The target is an NAD(P)H-dependent FMN reductase from Phyllobacteriaceae, or possibly one domain of it.

Target sequence: MIDILAISGSLRAVSSNRALIAALARNTPPGCRVSVYDGLGRLPIFNPDDEYGPDDQGGRTPREATALIDAITRADGVIVSCPEYAHGVPGGLKNALDWLVSRDAAVGKPAMQVHASPRSQFARAALAEIMKTMSFDLFDGPDLTITLLGKTPPGDR

Starting minibinder, 66 residues: SEKRQFLREFAEAFVDMLPGESPQEFTREVFARMSRAQAPLGEDVEVTEEEIAEAVEEVREERRRR

Structure prediction before any mutation:
Amino acid sequence: MIDILAISGSLRAVSSNRALIAALARNTPPGCRVSVYDGLGRLPIFNPDDEYGPDDQGGRTPREATALIDAITRADGVIVSCPEYAHGVPGGLKNALDWLVSRDAAVGKPAMQVHASPRSQFARAALAEIMKTMSFDLFDGPDLTITLLGKTPPGDR
Amino acid sequence: SEKRQFLREFAEAFVDMLPGESPQEFTREVFARMSRAQAPLGEDVEVTEEEIAEAVEEVREERRRR
Repeated sequence: MIDILAISGSLRAVSSNRALIAALARNTPPGCRVSVYDGLGRLPIFNPDDEYGPDDQGGRTPREATALIDAITRADGVIVSCPEYAHGVPGGLKNALDWLVSRDAAVGKPAMQVHASPRSQFARAALAEIMKTMSFDLFDGPDLTITLLGKTPPGDR
Repeated sequence: SEKRQFLREFAEAFVDMLPGESPQEFTREVFARMSRAQAPLGEDVEVTEEEIAEAVEEVREERRRR
């Protein structure tokens, strides 16, 4: 059994990105499970002073960030789907990725971008660079794009 | 049609997979099949969640009868 962790970069309750991830989670192949990460909106803003505790003595990585790091560590692969906000990666998603920058959780981890819309080229390019810089093993072919009919609210353009 | 072909290939990519590689290699194969399933289309396909689920179940039922 492999576990793929899926992350939606949208915090909206109704989002085409969340719907795509949910559809993938319901329709997994035999031997595969897709788990949806649901903590994005509860992550503290990244502060490098909180990145490591001084060997269990001083500052500490917040529980919510530790939970994300552990979830990615346990996953056999990661799927990321995000909307494009202001020609970029949404701030909440970027914040989650910041918590990984100095951790081994992402190193060599198979990853793929999936998209719920054909329009997000700036965010896709930025996300790819961020994930490669973190040493994710980002899938080297075309991303998966599935536009879900009737699931794109007006604000998710 | 392109939509019917996409739904069929997407469903087959998942239903016919056999885990026999390391977890990392199996994961990479899942991603490769997701990517290939859309490759015949020059543009993104508009589908519903229900259409995806129906295509997957249809292939699963075919395999159970074989």

The site on the target combines hydrophobic strand residues (Ile2, Ile79, Pro110, Met112), a helix and loop spanning Ala23 to Gly31, and a long loop from Asp137 to Leu149. The binder meets it with three helices and their connecting loops. All structures and binding effects here, however plausible, are computed rather than measured. Each variant edits the incumbent, the best binder so far.

The first variant has tyrosine in place of Phe10, which touches target Leu24 and Ile146, and alanine in place of Thr27, which touches target Pro110. Its predicted affinity increases greatly. Tyr10 lies against target Leu24 and Pro29, Ala27 keeps its contact, and binder Arg28 gains a hydrogen bond to the target's Gly108 backbone. The smaller alanine may let the second helix settle better, though either edit could be responsible. Both carry forward.

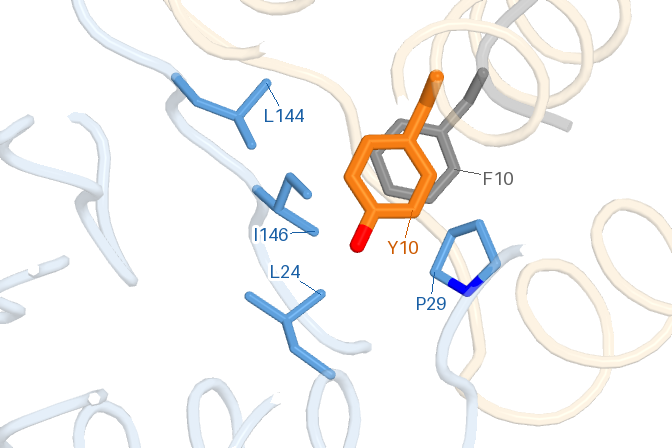
Tyrosine in place of Phe10, with the old side chain gray, the new one orange, and target Leu24, Pro29, Leu144 and Ile146 blue. Only one of the repeated predictions is pictured each time, with dashes for its possible hydrogen bonds; the text follows the consensus of the predictions, so the two can differ.

Next come tyrosine in place of Phe6, which rests on target Leu144 and Ile146, and leucine in place of Ala32, beside target Phe139. Introduce these and the result is a steep decline in predicted binding. No reliable pose emerges; the added hydroxyl or bulk may crowd these nonpolar contacts.

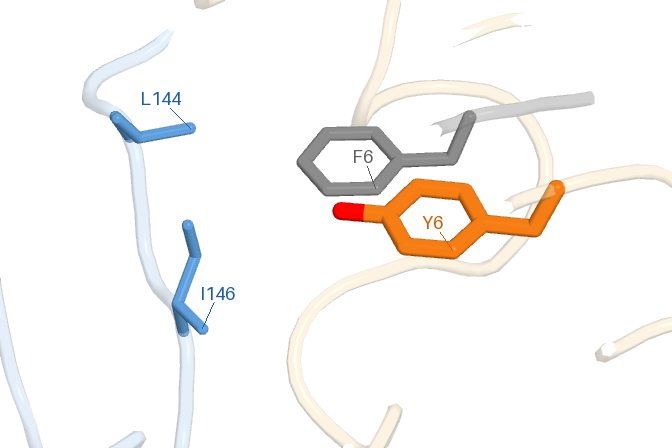
Tyrosine in place of Phe6, by target Leu144 and Ile146.

Isoleucine goes in place of Val30, glutamate in place of Ala32 and methionine in place of Glu43. The originals respectively graze target Ile2, touch Phe139 and hydrogen-bond to Thr145. With these edits, the complex is expected to be far less stable. Ile30 reaches target Ile2, Ile4, Pro29 and Cys32, Glu32 stays on target Phe139, and Met43 has no lasting contact. A charge against an aromatic ring, or the lost bond, may outweigh the extra packing.

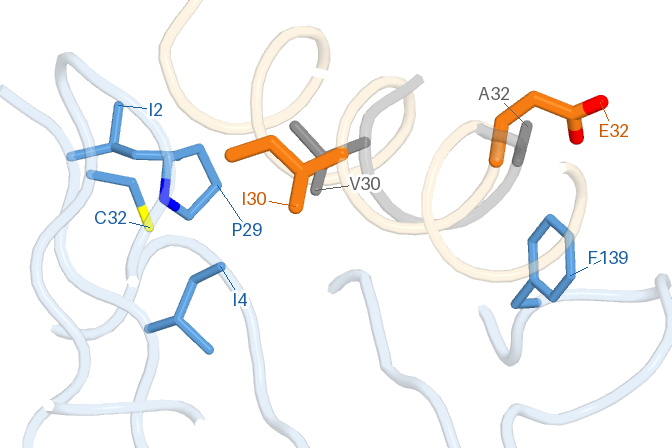
Isoleucine in place of Val30 and glutamate in place of Ala32, by target Ile2, Pro29 and Phe139.

Another variant has isoleucine in place of Phe14, which covers target Pro29 and Cys32, and arginine in place of Met34, which meets target Leu144. Against the incumbent, this sharply lowers predicted affinity. The pose is uncertain, but arginine plausibly suits its hydrophobic neighbour poorly.

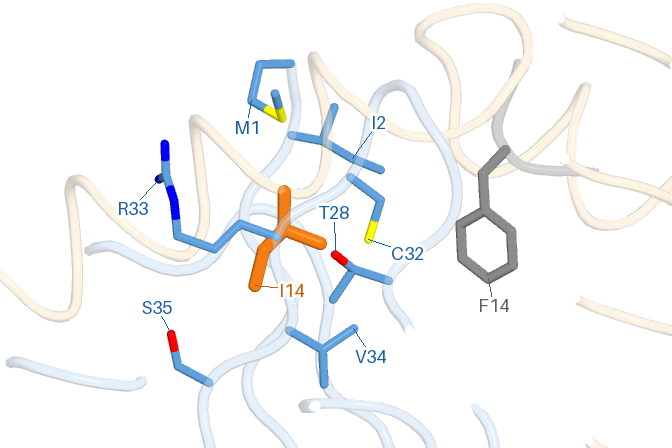
Isoleucine in place of Phe14, overlaid on the earlier pose near target Ile2, Thr28 and Cys32.

Histidine goes in place of Tyr10, on target Leu24 and Pro29, and glutamate in place of Ala32, on target Phe139. This variant's computed affinity falls greatly, with no dependable pose. Both edits bring polarity to nonpolar contacts, which may explain the loss.

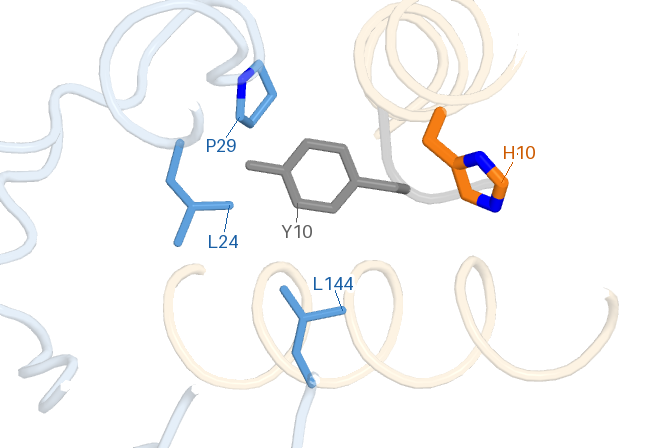
Histidine in place of Tyr10, by target Leu24, Pro29 and Leu144.

Binder Ser35 touches target Phe139 and hydrogen-bonds to the Pro142 backbone, while binder Glu46 lies along target Thr147 and Leu149. Introduce arginine in place of Ser35 and alanine in place of Glu46, and modelled binding declines steeply. The binder cannot be placed with confidence. Arginine may not fit where serine does, and alanine offers little packing surface.

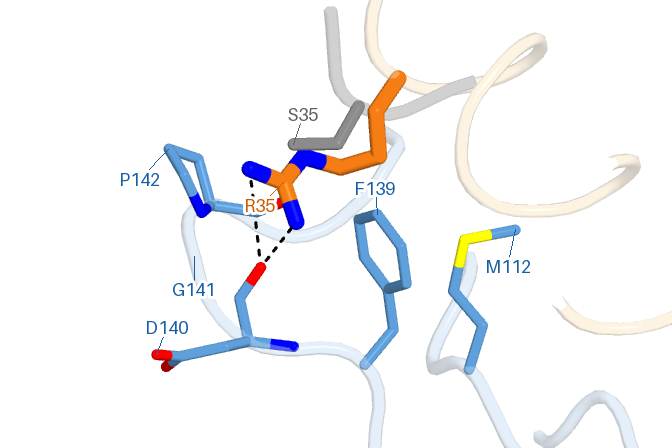
Arginine in place of Ser35, by target Met112, Phe139 and Pro142.

Next are valine in place of Glu46 and leucine in place of Thr48, both originally touching target Leu149. If the binder acquires them, the complex is predicted to be less stable. Both still reach that leucine, but Val46 trades target Thr147 for Leu148. Binder Tyr10 and Phe14 also lose contacts, so the loop edits may disturb seating elsewhere.

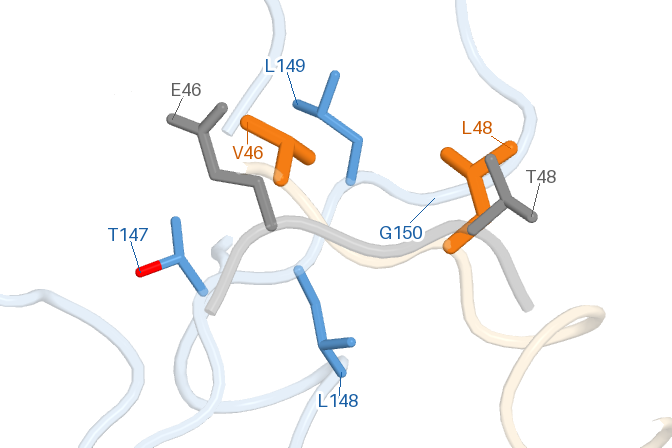
Valine in place of Glu46 and leucine in place of Thr48, by target Thr147 to Gly150, with the old binder overlaid on the new pose.

Methionine goes in place of Glu21, arginine in place of Gln24 and isoleucine in place of Met34. Glu21 has no regular partner, Gln24 touches target Asp76 and Pro110, and Met34 touches target Leu144. Relative to the incumbent, the trio raises predicted affinity and carries forward. Arg24 hydrogen-bonds to the target's Val107 backbone, despite the like charge of target Lys109 nearby. Ile34 keeps the leucine contact, and Met21 stays unengaged. The new bond or isoleucine's shape may help, but neither is tested alone.

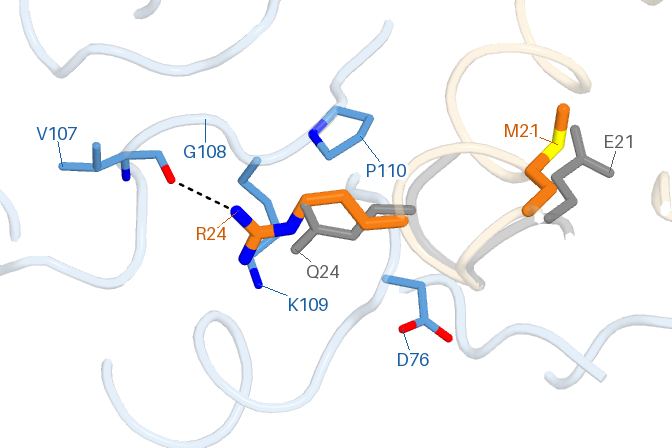
Arginine in place of Gln24 and methionine in place of Glu21, with target Asp76 and Val107 to Pro110.

Binder Phe14 now touches target Ile2, Pro29, Gly31 and Cys32, while binder Val30 grazes target Ile2. The variant with tyrosine in place of Phe14 and phenylalanine in place of Val30 shows decreased predicted affinity. Tyr14 keeps only target Gly31, and Phe30 takes up target Pro29. The enlarged side chains may compete for one patch.

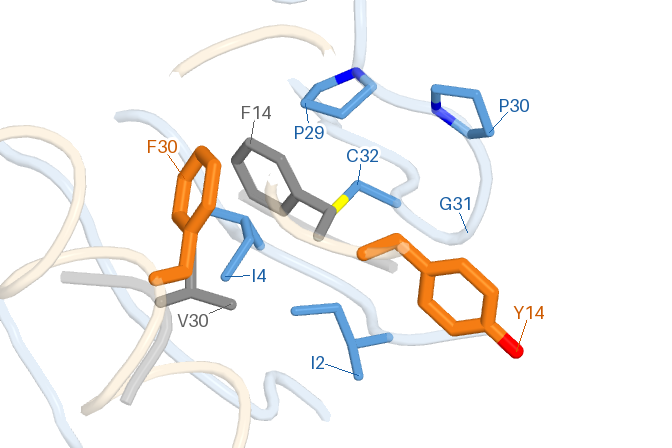
Tyrosine in place of Phe14 and phenylalanine in place of Val30, by target Ile2 and Pro29 to Cys32.

Aspartate goes in place of Phe14, on that same patch, and glycine in place of Ala53, which brushes target Asn27. The result is a large decline in computed binding. Asp14 holds no contact, and Gly53 only skims target Arg26. Lost aromatic packing is a likely cause, and glycine may also loosen the third helix.

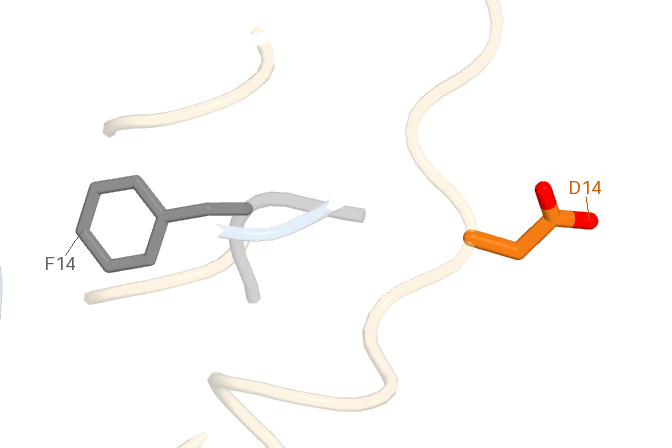
Aspartate in place of Phe14, with the old binder overlaid on the new pose and no target residue near enough to draw.

Next come glutamine in place of Phe26, which touches target Ile2, and alanine in place of Val47, whose backbone pairs with target Thr147 and Leu149. With both, the complex is expected to be more stable, and this becomes the incumbent. Those contacts all persist, consistent with backbone pairing not requiring valine, and binder Tyr10 picks up target Leu24 and Leu144. Contacts at the edited positions do not explain the gain.

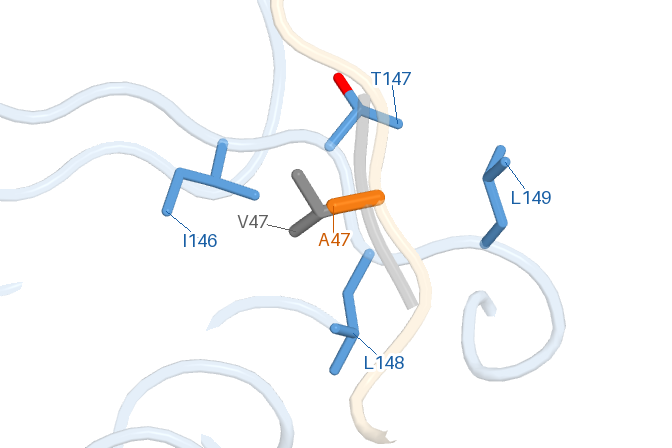
Alanine in place of Val47, by target Ile146 to Leu149.

Alanine goes in place of Ile34, now against target Met112 and Leu144, and serine in place of Thr48, against target Leu149. From the incumbent's baseline, this greatly lowers modelled affinity. Both shortened side chains scarcely reach the target, suggesting that useful packing is lost.

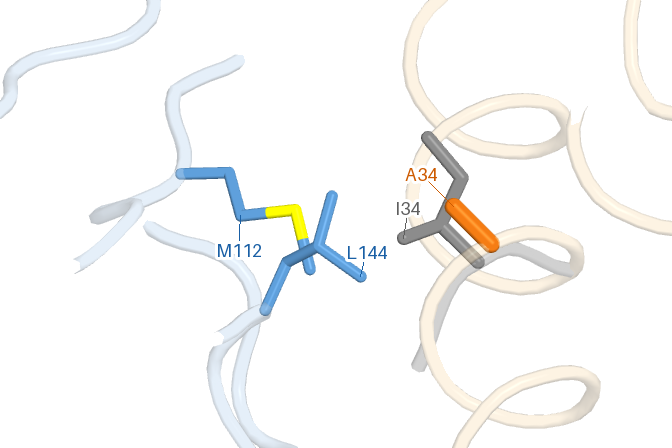
Alanine in place of Ile34, by target Met112 and Leu144.

Binder Phe31 nestles among target Gly77, Ile79, Pro110, Ala111, Met112 and Phe139, and binder Val56 meets target Asn27 and Pro29. With valine in place of Phe31 and leucine in place of Val56, predicted affinity drops sharply. No trustworthy pose results. Valine probably cannot fill the ring's pocket, though the leucine may contribute.

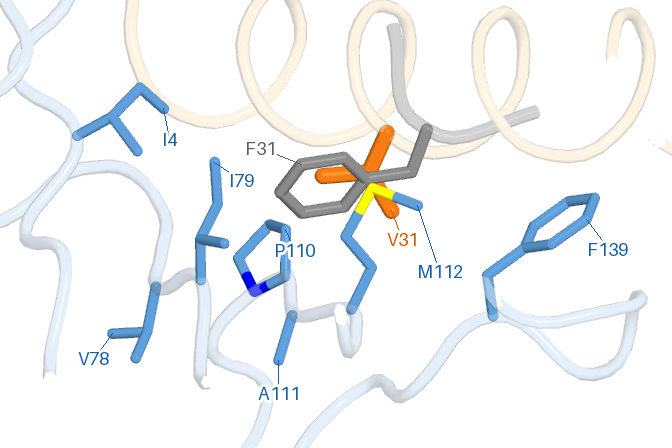
Valine in place of Phe31, by target Ile79, Pro110, Met112 and Phe139.

Binder Arg24 now bonds to the backbone of target Val107 and Gly108, and binder Arg63 brushes target Pro30. Introduce methionine in place of Arg24 and asparagine in place of Arg63, and there is essentially no shift in predicted binding. Met24 rests on target Asp76 and Pro110, while Asn63 remains peripheral. Packing and relief of charge repulsion may offset the lost bonds. The incumbent stays.

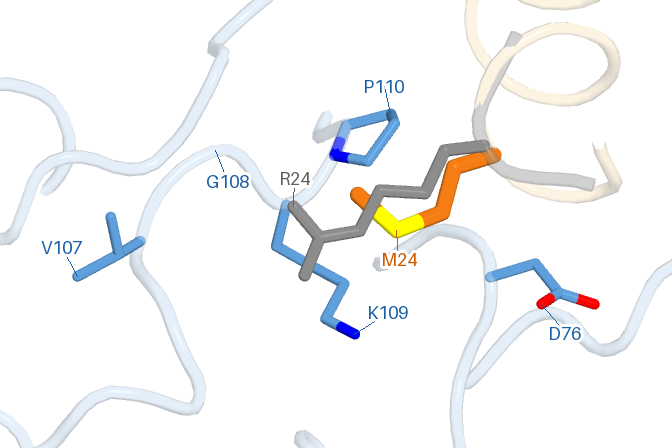
Methionine in place of Arg24, by target Asp76 and Val107 to Pro110.

Serine goes in place of Ile52, which lightly contacts target Asn27, Ile146 and Leu148, and threonine in place of Arg60, which bonds to the target's Thr28 backbone and touches its Pro30. With these edits, the modelled complex is far less stable. Ser52 grazes target Thr147, Thr60 disengages, and the pose shifts. The third helix may have lost its anchoring.

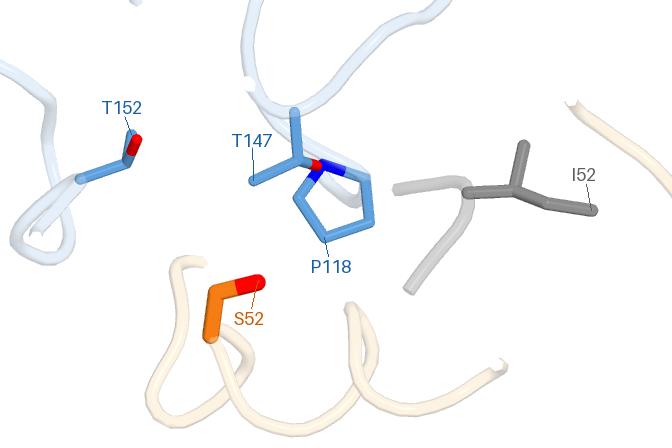
Serine in place of Ile52, by target Pro118, Thr147 and Thr152, with the old binder overlaid on the new pose.

Aspartate in place of Glu46 and glutamine in place of Ala47 alter the residues lying along target Thr147 and Leu149. Compared with the incumbent, they lower predicted affinity by a wide margin. Neither maintains contact, the backbone bonds at position 47 vanish, and the binder moves. Side chains here probably influence whether the loop can pair.

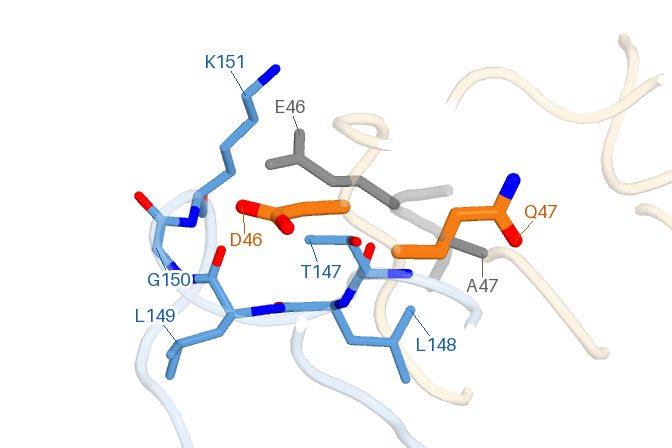
Aspartate in place of Glu46 and glutamine in place of Ala47, by target Thr147 to Lys151, with the old binder overlaid on the new pose.

Tryptophan goes in place of Phe6, on target Leu144 and Ile146, and alanine in place of Val15, on target Pro30. This variant's computed affinity decreases greatly. Trp6 keeps both partners, while Ala15 hardly reaches the proline. Ring bulk or lost packing may matter, but the contacts do not explain so large a drop.

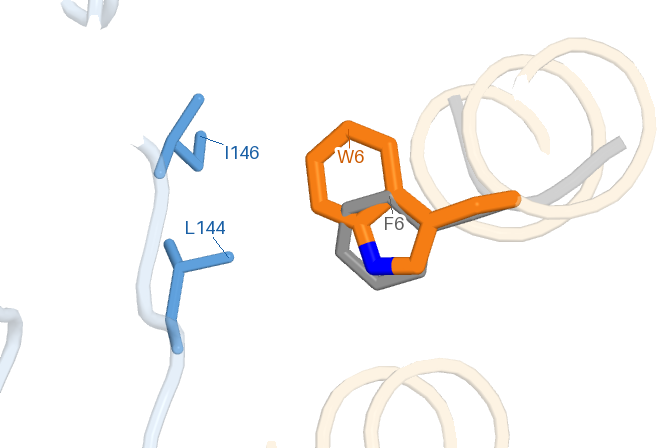
Tryptophan in place of Phe6, by target Leu144 and Ile146.

The best design overall carries Tyr10, Met21, Arg24, Gln26, Ala27, Ile34 and Ala47, and is predicted to bind far better than the start.

Final sequence: SEKRQFLREYAEAFVDMLPGMSPREQAREVFARISRAQAPLGEDVEATEEEIAEAVEEVREERRRR

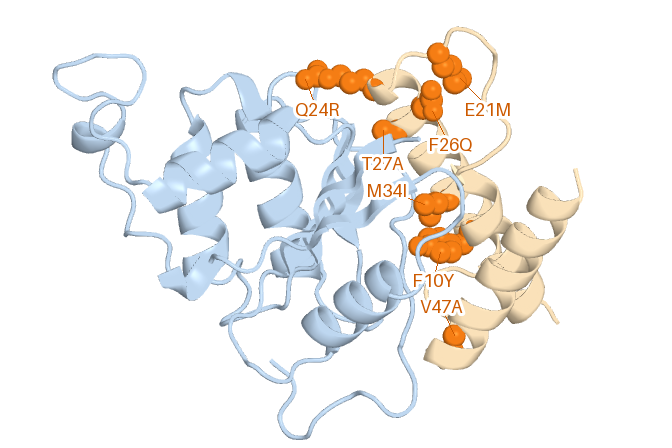
The final complex, with the target pale blue, the binder pale orange and side chains that differ from the start as orange spheres.

Because edits come in groups, preferences at single positions are inferences. The predictions favor a hydrophobic binder face: Phe31 in the pocket around target Ile79 and Met112, Phe6 and Ile34 on target Leu144, Tyr10 and Phe14 on target Pro29, and Val15 on target Pro30. They favor small residues at binder positions 27, 32, 35 and 47, and keeping the hydrogen bonds to the target backbone from binder Ser35, Gln38, Val45, Ala47 and Arg60, with Glu46 and Thr48 retained in the binder's loop. Binder position 24 appears to accept arginine or methionine. They disfavor charge at binder positions 14, 32 and 34, extra bulk at 6, 30 and 32, trimming the side chains at 31 or 34, and anything that pulls the loop away from target Thr147 and Leu149.